Designing a minibinder against a Propionibacterium S-layer homology protein

A phenylalanine, with two methionines for company, stands out on the helical face of our target, an S-layer homology domain-containing protein from Propionibacterium. Every structure and binding outcome here is computed, not measured.

Here is the target, possibly one domain of the full protein: MTSAGLKEKGITTGWPDGTFRPVTPVAREAMAAFLYRQAGSPDVTLPKDPSFTDVPADNMFYKEIEWMQQKGIAGGWDDGTYRPLNDTNRDAMAAFIHRAVNQGIITLK

And here is our starting binder, 82 residues long: PVDFDNLSPAQRARLVDAFDDVLEEFDDDEDESEDRRTARLAMRLGRNLLEEGNDENLPFAIDNLGYAADRLGVDGVWDAAR

That phenylalanine is target F34. From binder helix 3, F60 rests against it and target M31, Y67 lies over target R90, M93 and A94, and N57 hydrogen-bonds to target R37. From binder helix 2, L41 and L45 meet target L108. Each candidate is built on the best design so far and compared with it, and mutations always refer to the binder.

1. We begin with A42S, in helix 2, and predicted binding is unchanged. The alanine only grazes target I97, and the serine grazes both I97 and A94. The pose shifts and binder R44 stops packing against target K109. We keep the starting design.

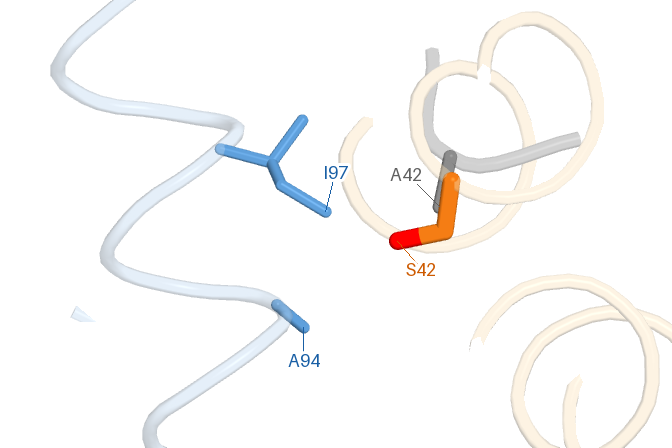
A42S is shown beside target A94 and I97, with the old side chain gray, the new one orange and target residues blue. In every panel, a dashed line is a polar contact in that particular model; only those that persist from model to model count as bonds in the text.

2. D5A/E30D/E56D also leaves predicted binding unchanged. Loop positions 5 and 30 have no lasting target contact before or after. In helix 3, shortening E56 removes only a faint touch on target F34. None of these mutations is retained.

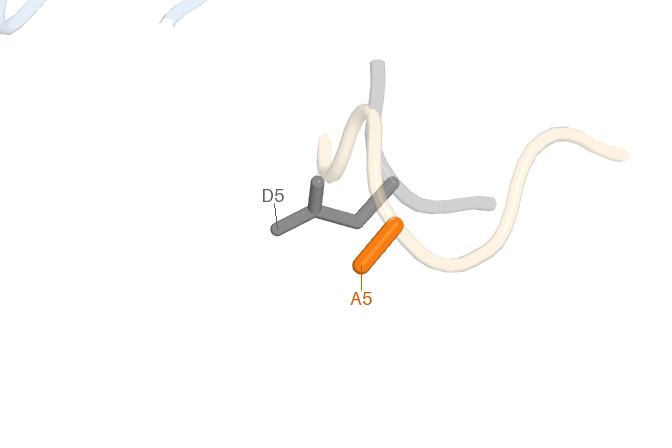
D5A is shown with no target residue close enough to draw.

3. E34N, in helix 2, is predicted to weaken binding and is dropped. The glutamate merely brushes target H98 and N102, and the mutant cannot be placed reliably on the target. Such light contacts do not explain the loss.

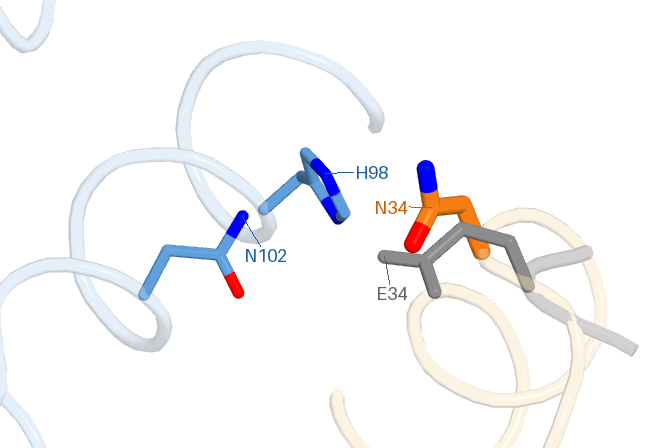
E34N appears with target H98 and N102.

4. R37M underperforms in silico, so we leave it behind. Binder R37, in helix 2, hydrogen-bonds to target N102, which a methionine side chain is poorly equipped to do. That bond may matter to the starting design, but the mutant's pose is too uncertain to tell.

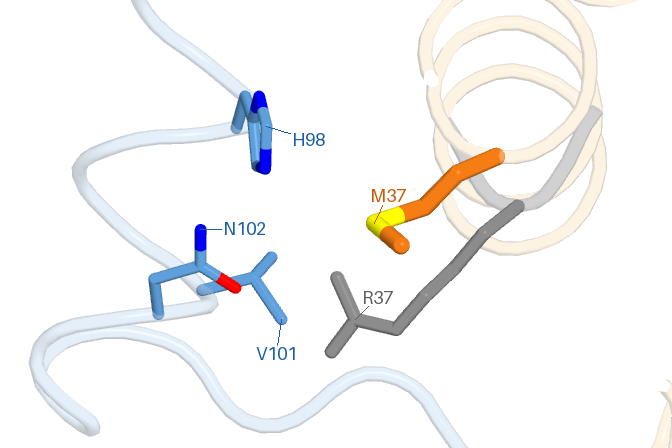
R37M is drawn near target H98, V101 and N102.

5. With R44D/N64M/D70F/W78Y, predicted binding is sharply reduced. Binder R44 packs against target K109 and bonds to its backbone, N64 skims target M93 and I97, and the other two positions make no steady contact. Losing the arginine's reach might contribute, but with four mutations and no trustworthy pose we cannot assign blame. We discard the set.

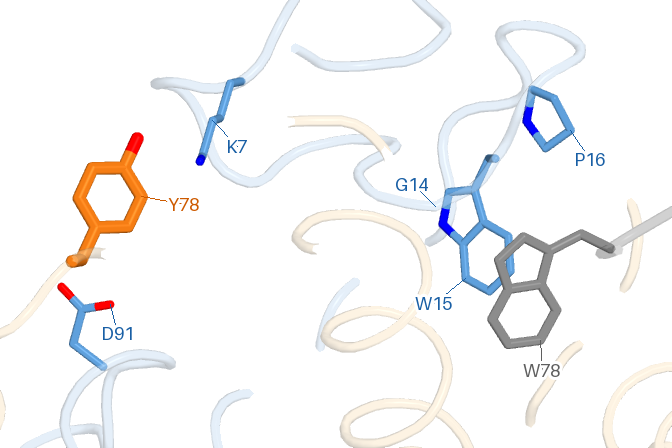
W78Y, laid onto the earlier design's pose, is shown with target K7, G14, W15, P16 and D91.

6. N64F is predicted to strengthen binding greatly. Where the small, polar asparagine of helix 3 hardly reaches target M93 and I97, the phenylalanine packs against both, and against M31 and F34 as well. The ring plausibly fills a hydrophobic hollow between the target's helices. The pose shifts, giving binder D63 a hydrogen bond to the backbone of target V26 while helix 2 loses some packing. This becomes the best design so far.

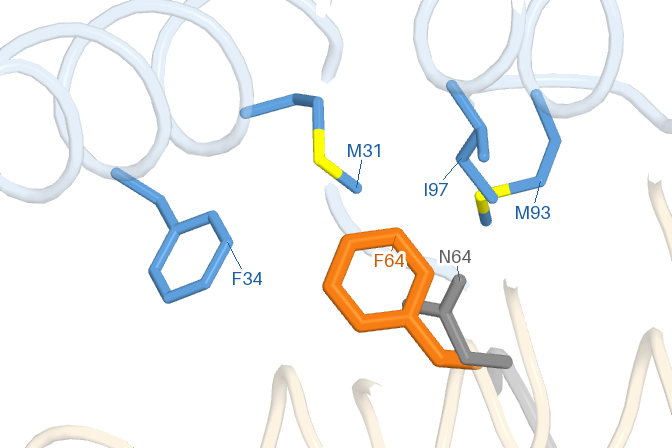
N64F is shown among target M31, F34, M93 and I97.

7. V2N makes no difference to expected affinity. In the binder's opening loop, valine packing on target F20 gives way to light asparagine contacts with target W15 and T24, while binder F4 settles against W15. The exchange looks even, and we pass on it.

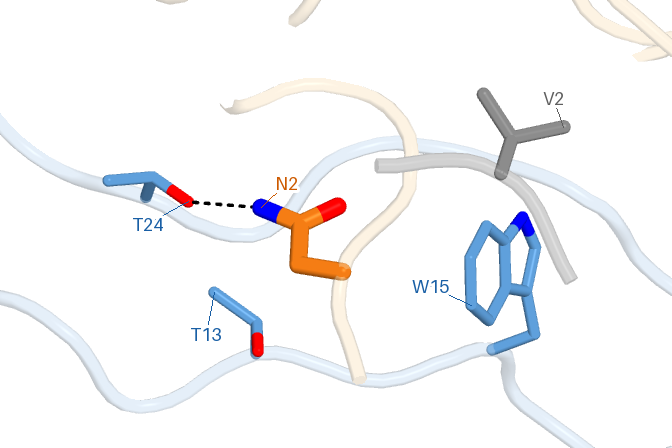
V2N appears with target T13, W15 and T24, the old binder laid onto the new pose.

8. A42S/N54D/D63N/G66A outperforms in silico. In helix 3, position 63 moves its hydrogen bond from the backbone of target V26 to that of T24, still leaning on V26 but leaving P25 and M93. Binder A66 now brushes target P22 and V23, position 42 still grazes target I97, and loop position 54 makes no steady contact. A neutral amide may suit this target loop better than a charge, though no mutation is isolated here. All four are carried forward.

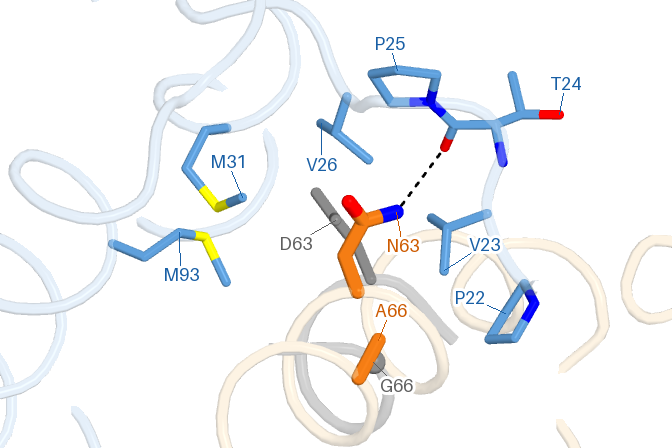
D63N and G66A are drawn with target P22 through V26, M31 and M93.

9. For F19A/E56D/Y67F, predicted binding holds level. Binder F67 keeps the tyrosine's packing on target M93, A94 and I97 but not R90, suggesting that the hydroxyl is dispensable. The shorter D56 loses a salt bridge to target R37, and position 19, in helix 1, stays out of contact. We take none of them.

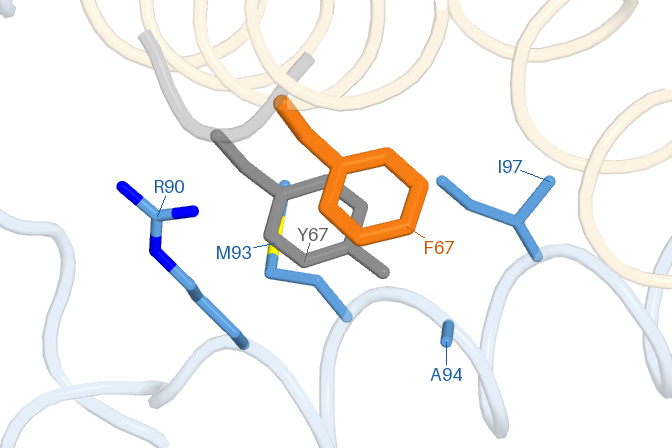
Y67F is shown with target R90, M93, A94 and I97.

10. D5L/N63W/F64R is expected to reduce affinity severely and is rejected. The binder adopts a different pose. Its R64 only skims target P22, V23 and T24, while W63 takes over the packing on target M31, F34 and M93. Binder L5 lands on target A94, I97 and H98, and positions 5 and 63 both lose their hydrogen bonds to target T24. The cost of burying a charge in the hydrophobic hollow is a likely factor, though the three mutations act together.

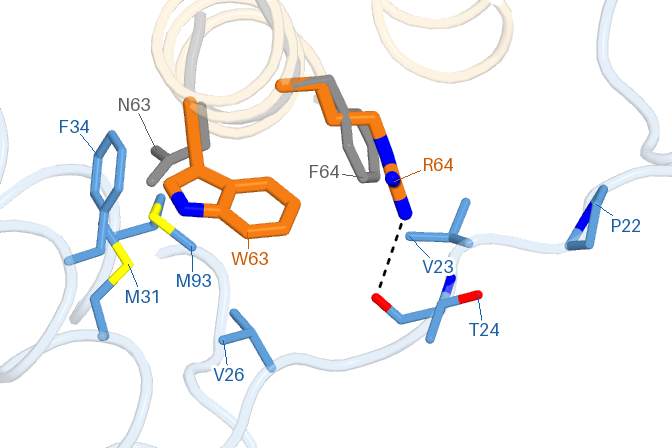
N63W and F64R appear with target P22, V23, T24, V26, M31, F34 and M93, the old binder laid onto the new pose.

11. D5S/E25D/R37D/D70E reduces predicted binding, and we set it aside. Binder S5 loses the hydrogen bond to target T24, and D37 gives up a faint touch on target N102. Binder E70 preserves the salt bridge to target R90, while position 25 stays clear. These contacts single out no culprit.

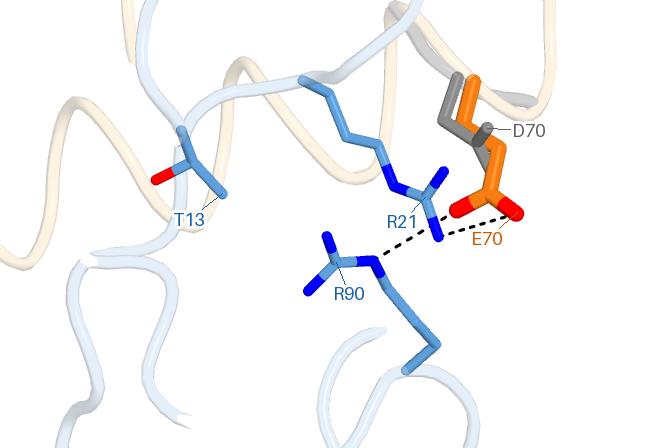
D70E is drawn near target T13, R21 and R90.

12. R37A/L41A/R44A performs about the same in silico. Trimming these helix 2 side chains removes a light touch on target N102, loosens packing on target L108 and breaks a bond to the backbone of target K109. The pose shifts and binder E34 meets target H98. This edge of the interface seems forgiving, but the alanines are not adopted.

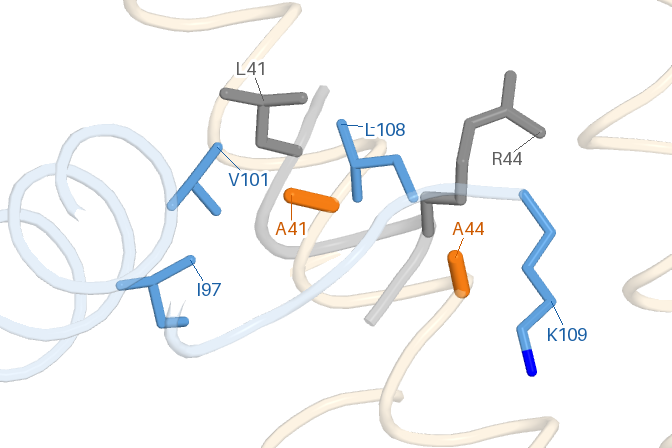
L41A and R44A are shown with target I97, V101, L108 and K109.

13. With P1K, predicted binding is unchanged. Neither proline nor lysine holds a target contact at the tip of the chain, so the added charge apparently finds no partner. The proline stays.

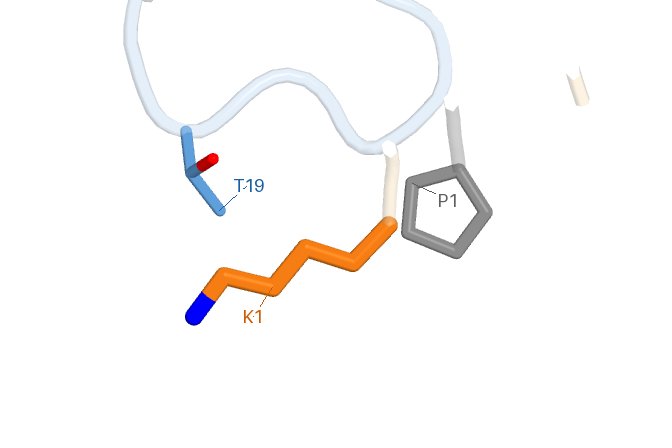
P1K appears with target T19.

14. V2N returns on the current background and leaves expected affinity where it is. The asparagine trades packing on target F20 for packing and a hydrogen bond at target T24, and binder D3 gains a salt bridge to target R21. Other contacts, including those with target P22, fall away, perhaps cancelling the gains. We keep the valine.

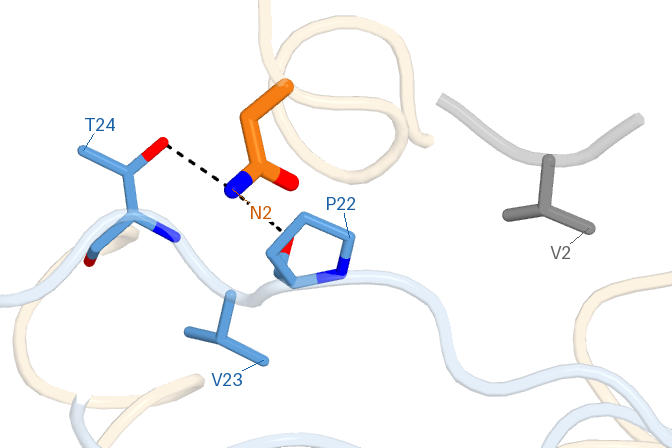
V2N is drawn with target P22, V23 and T24, the old binder laid onto the new pose.

15. S42Y is predicted to weaken binding and goes no further. Unlike the serine, which only grazes target I97, the tyrosine packs on M93, A94 and I97 and hydrogen-bonds to the backbone of the first two. But binder T38 and Y67 both lose their hold on target A94. The large ring probably crowds its neighbours, so added contacts need not help.

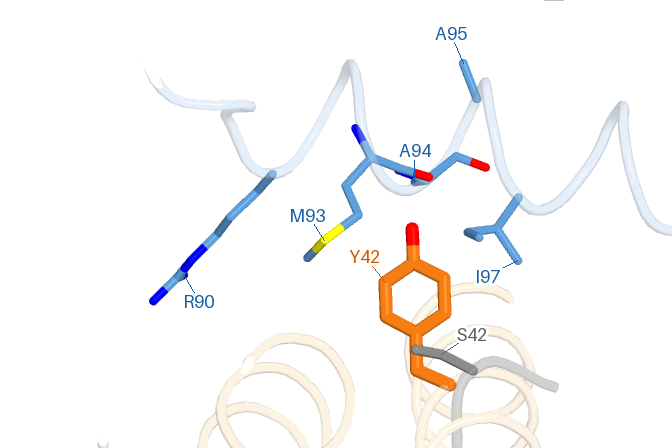
S42Y is shown among target R90, M93, A94, A95 and I97.

16. F4Y/N48Q/Y67M is expected to enhance affinity. Loop position 4 moves from target R21 and P22 to the aromatic W15. In helix 2, the longer Q48 turns a faint touch on target K109 into packing and a backbone hydrogen bond. The flexible M67 still covers target R90, M93 and A94 but releases I97, which binder L45 picks up. Any of these could contribute, and the trio gives us a new best design so far.

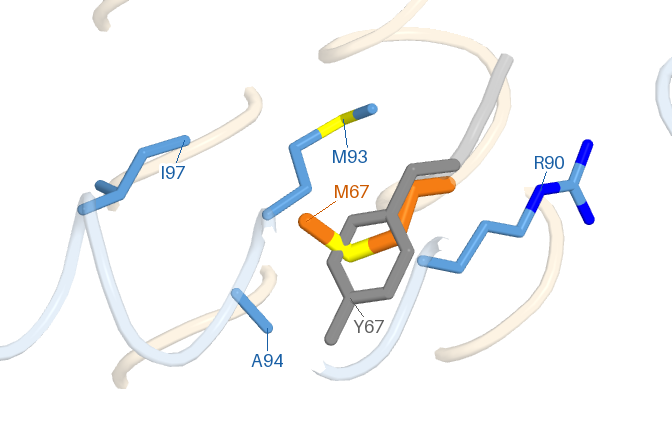
Y67M appears with target R90, M93, A94 and I97.

17. E56D on its own leaves predicted binding unchanged. Aspartate, one carbon shorter, no longer forms the salt bridge to target R37, which suggests that this pairing adds little. The glutamate remains.

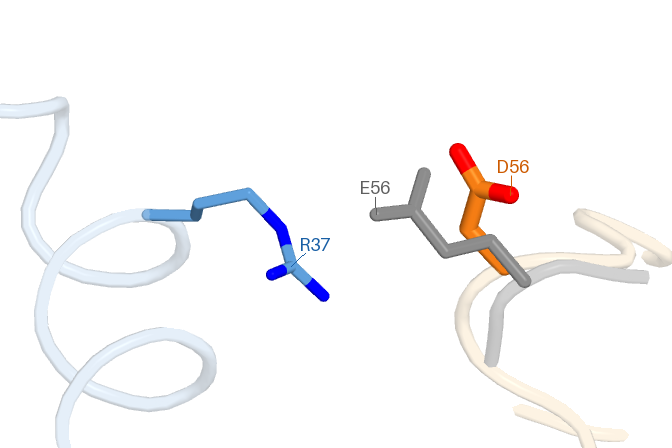
E56D is drawn beside target R37.

18. D5S is neutral in silico. The loop loses its hydrogen bond to target T24, the pose shifts, and binder Y4 and I62 come to rest on target F20. The bond appears replaceable in this design, though we keep the aspartate.

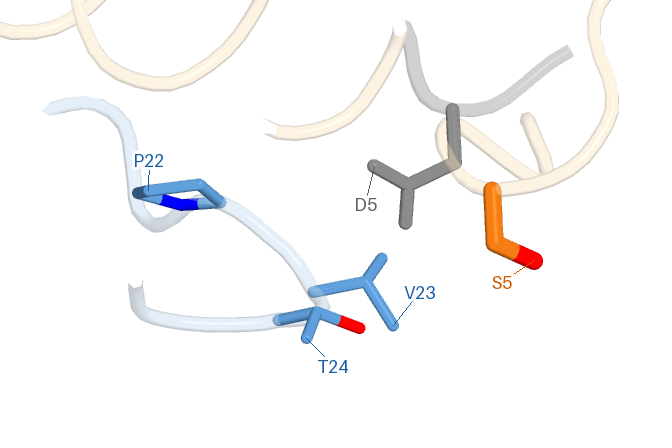
D5S is shown with target P22, V23 and T24.

The best design overall is candidate 16, which carries F4Y/A42S/N48Q/N54D/D63N/N64F/G66A/Y67M. Its interface is modelled with confidence, and its predicted binding is greatly improved over the start.

Here is its sequence: PVDYDNLSPAQRARLVDAFDDVLEEFDDDEDESEDRRTARLSMRLGRQLLEEGDDENLPFAINFLAMAADRLGVDGVWDAAR

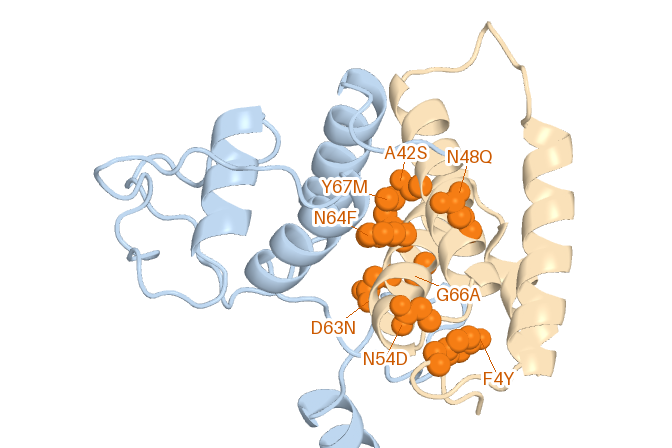
The whole final complex is shown with the target pale blue, the binder pale orange and side chains that differ from the start as orange spheres.

So what does this target want? Above all, the predictions favor a phenylalanine at binder position 64, seated among target M31, F34, M93 and I97. Around it they favor nonpolar side chains: F60 beside target F34, M67 or an aromatic ring over target M93 and A94, and L45 against target I97, I106 and L108. At the rim, the favored design has amides at 63 and 48 bonding to the backbone of target T24 and K109, and Y4 against target W15, although each arrives with other mutations.

Salt bridges also line the rim, including binder D70 to target R90 and binder R71 to target D91, but the one from binder E56 seems optional. The predictions favor keeping position 42 small and, less directly, keeping charge out of position 64. They also suggest care at binder E34 and R37, where single mutations reduce the starting design's predicted binding, even though a later design tolerates R37A alongside other alanines.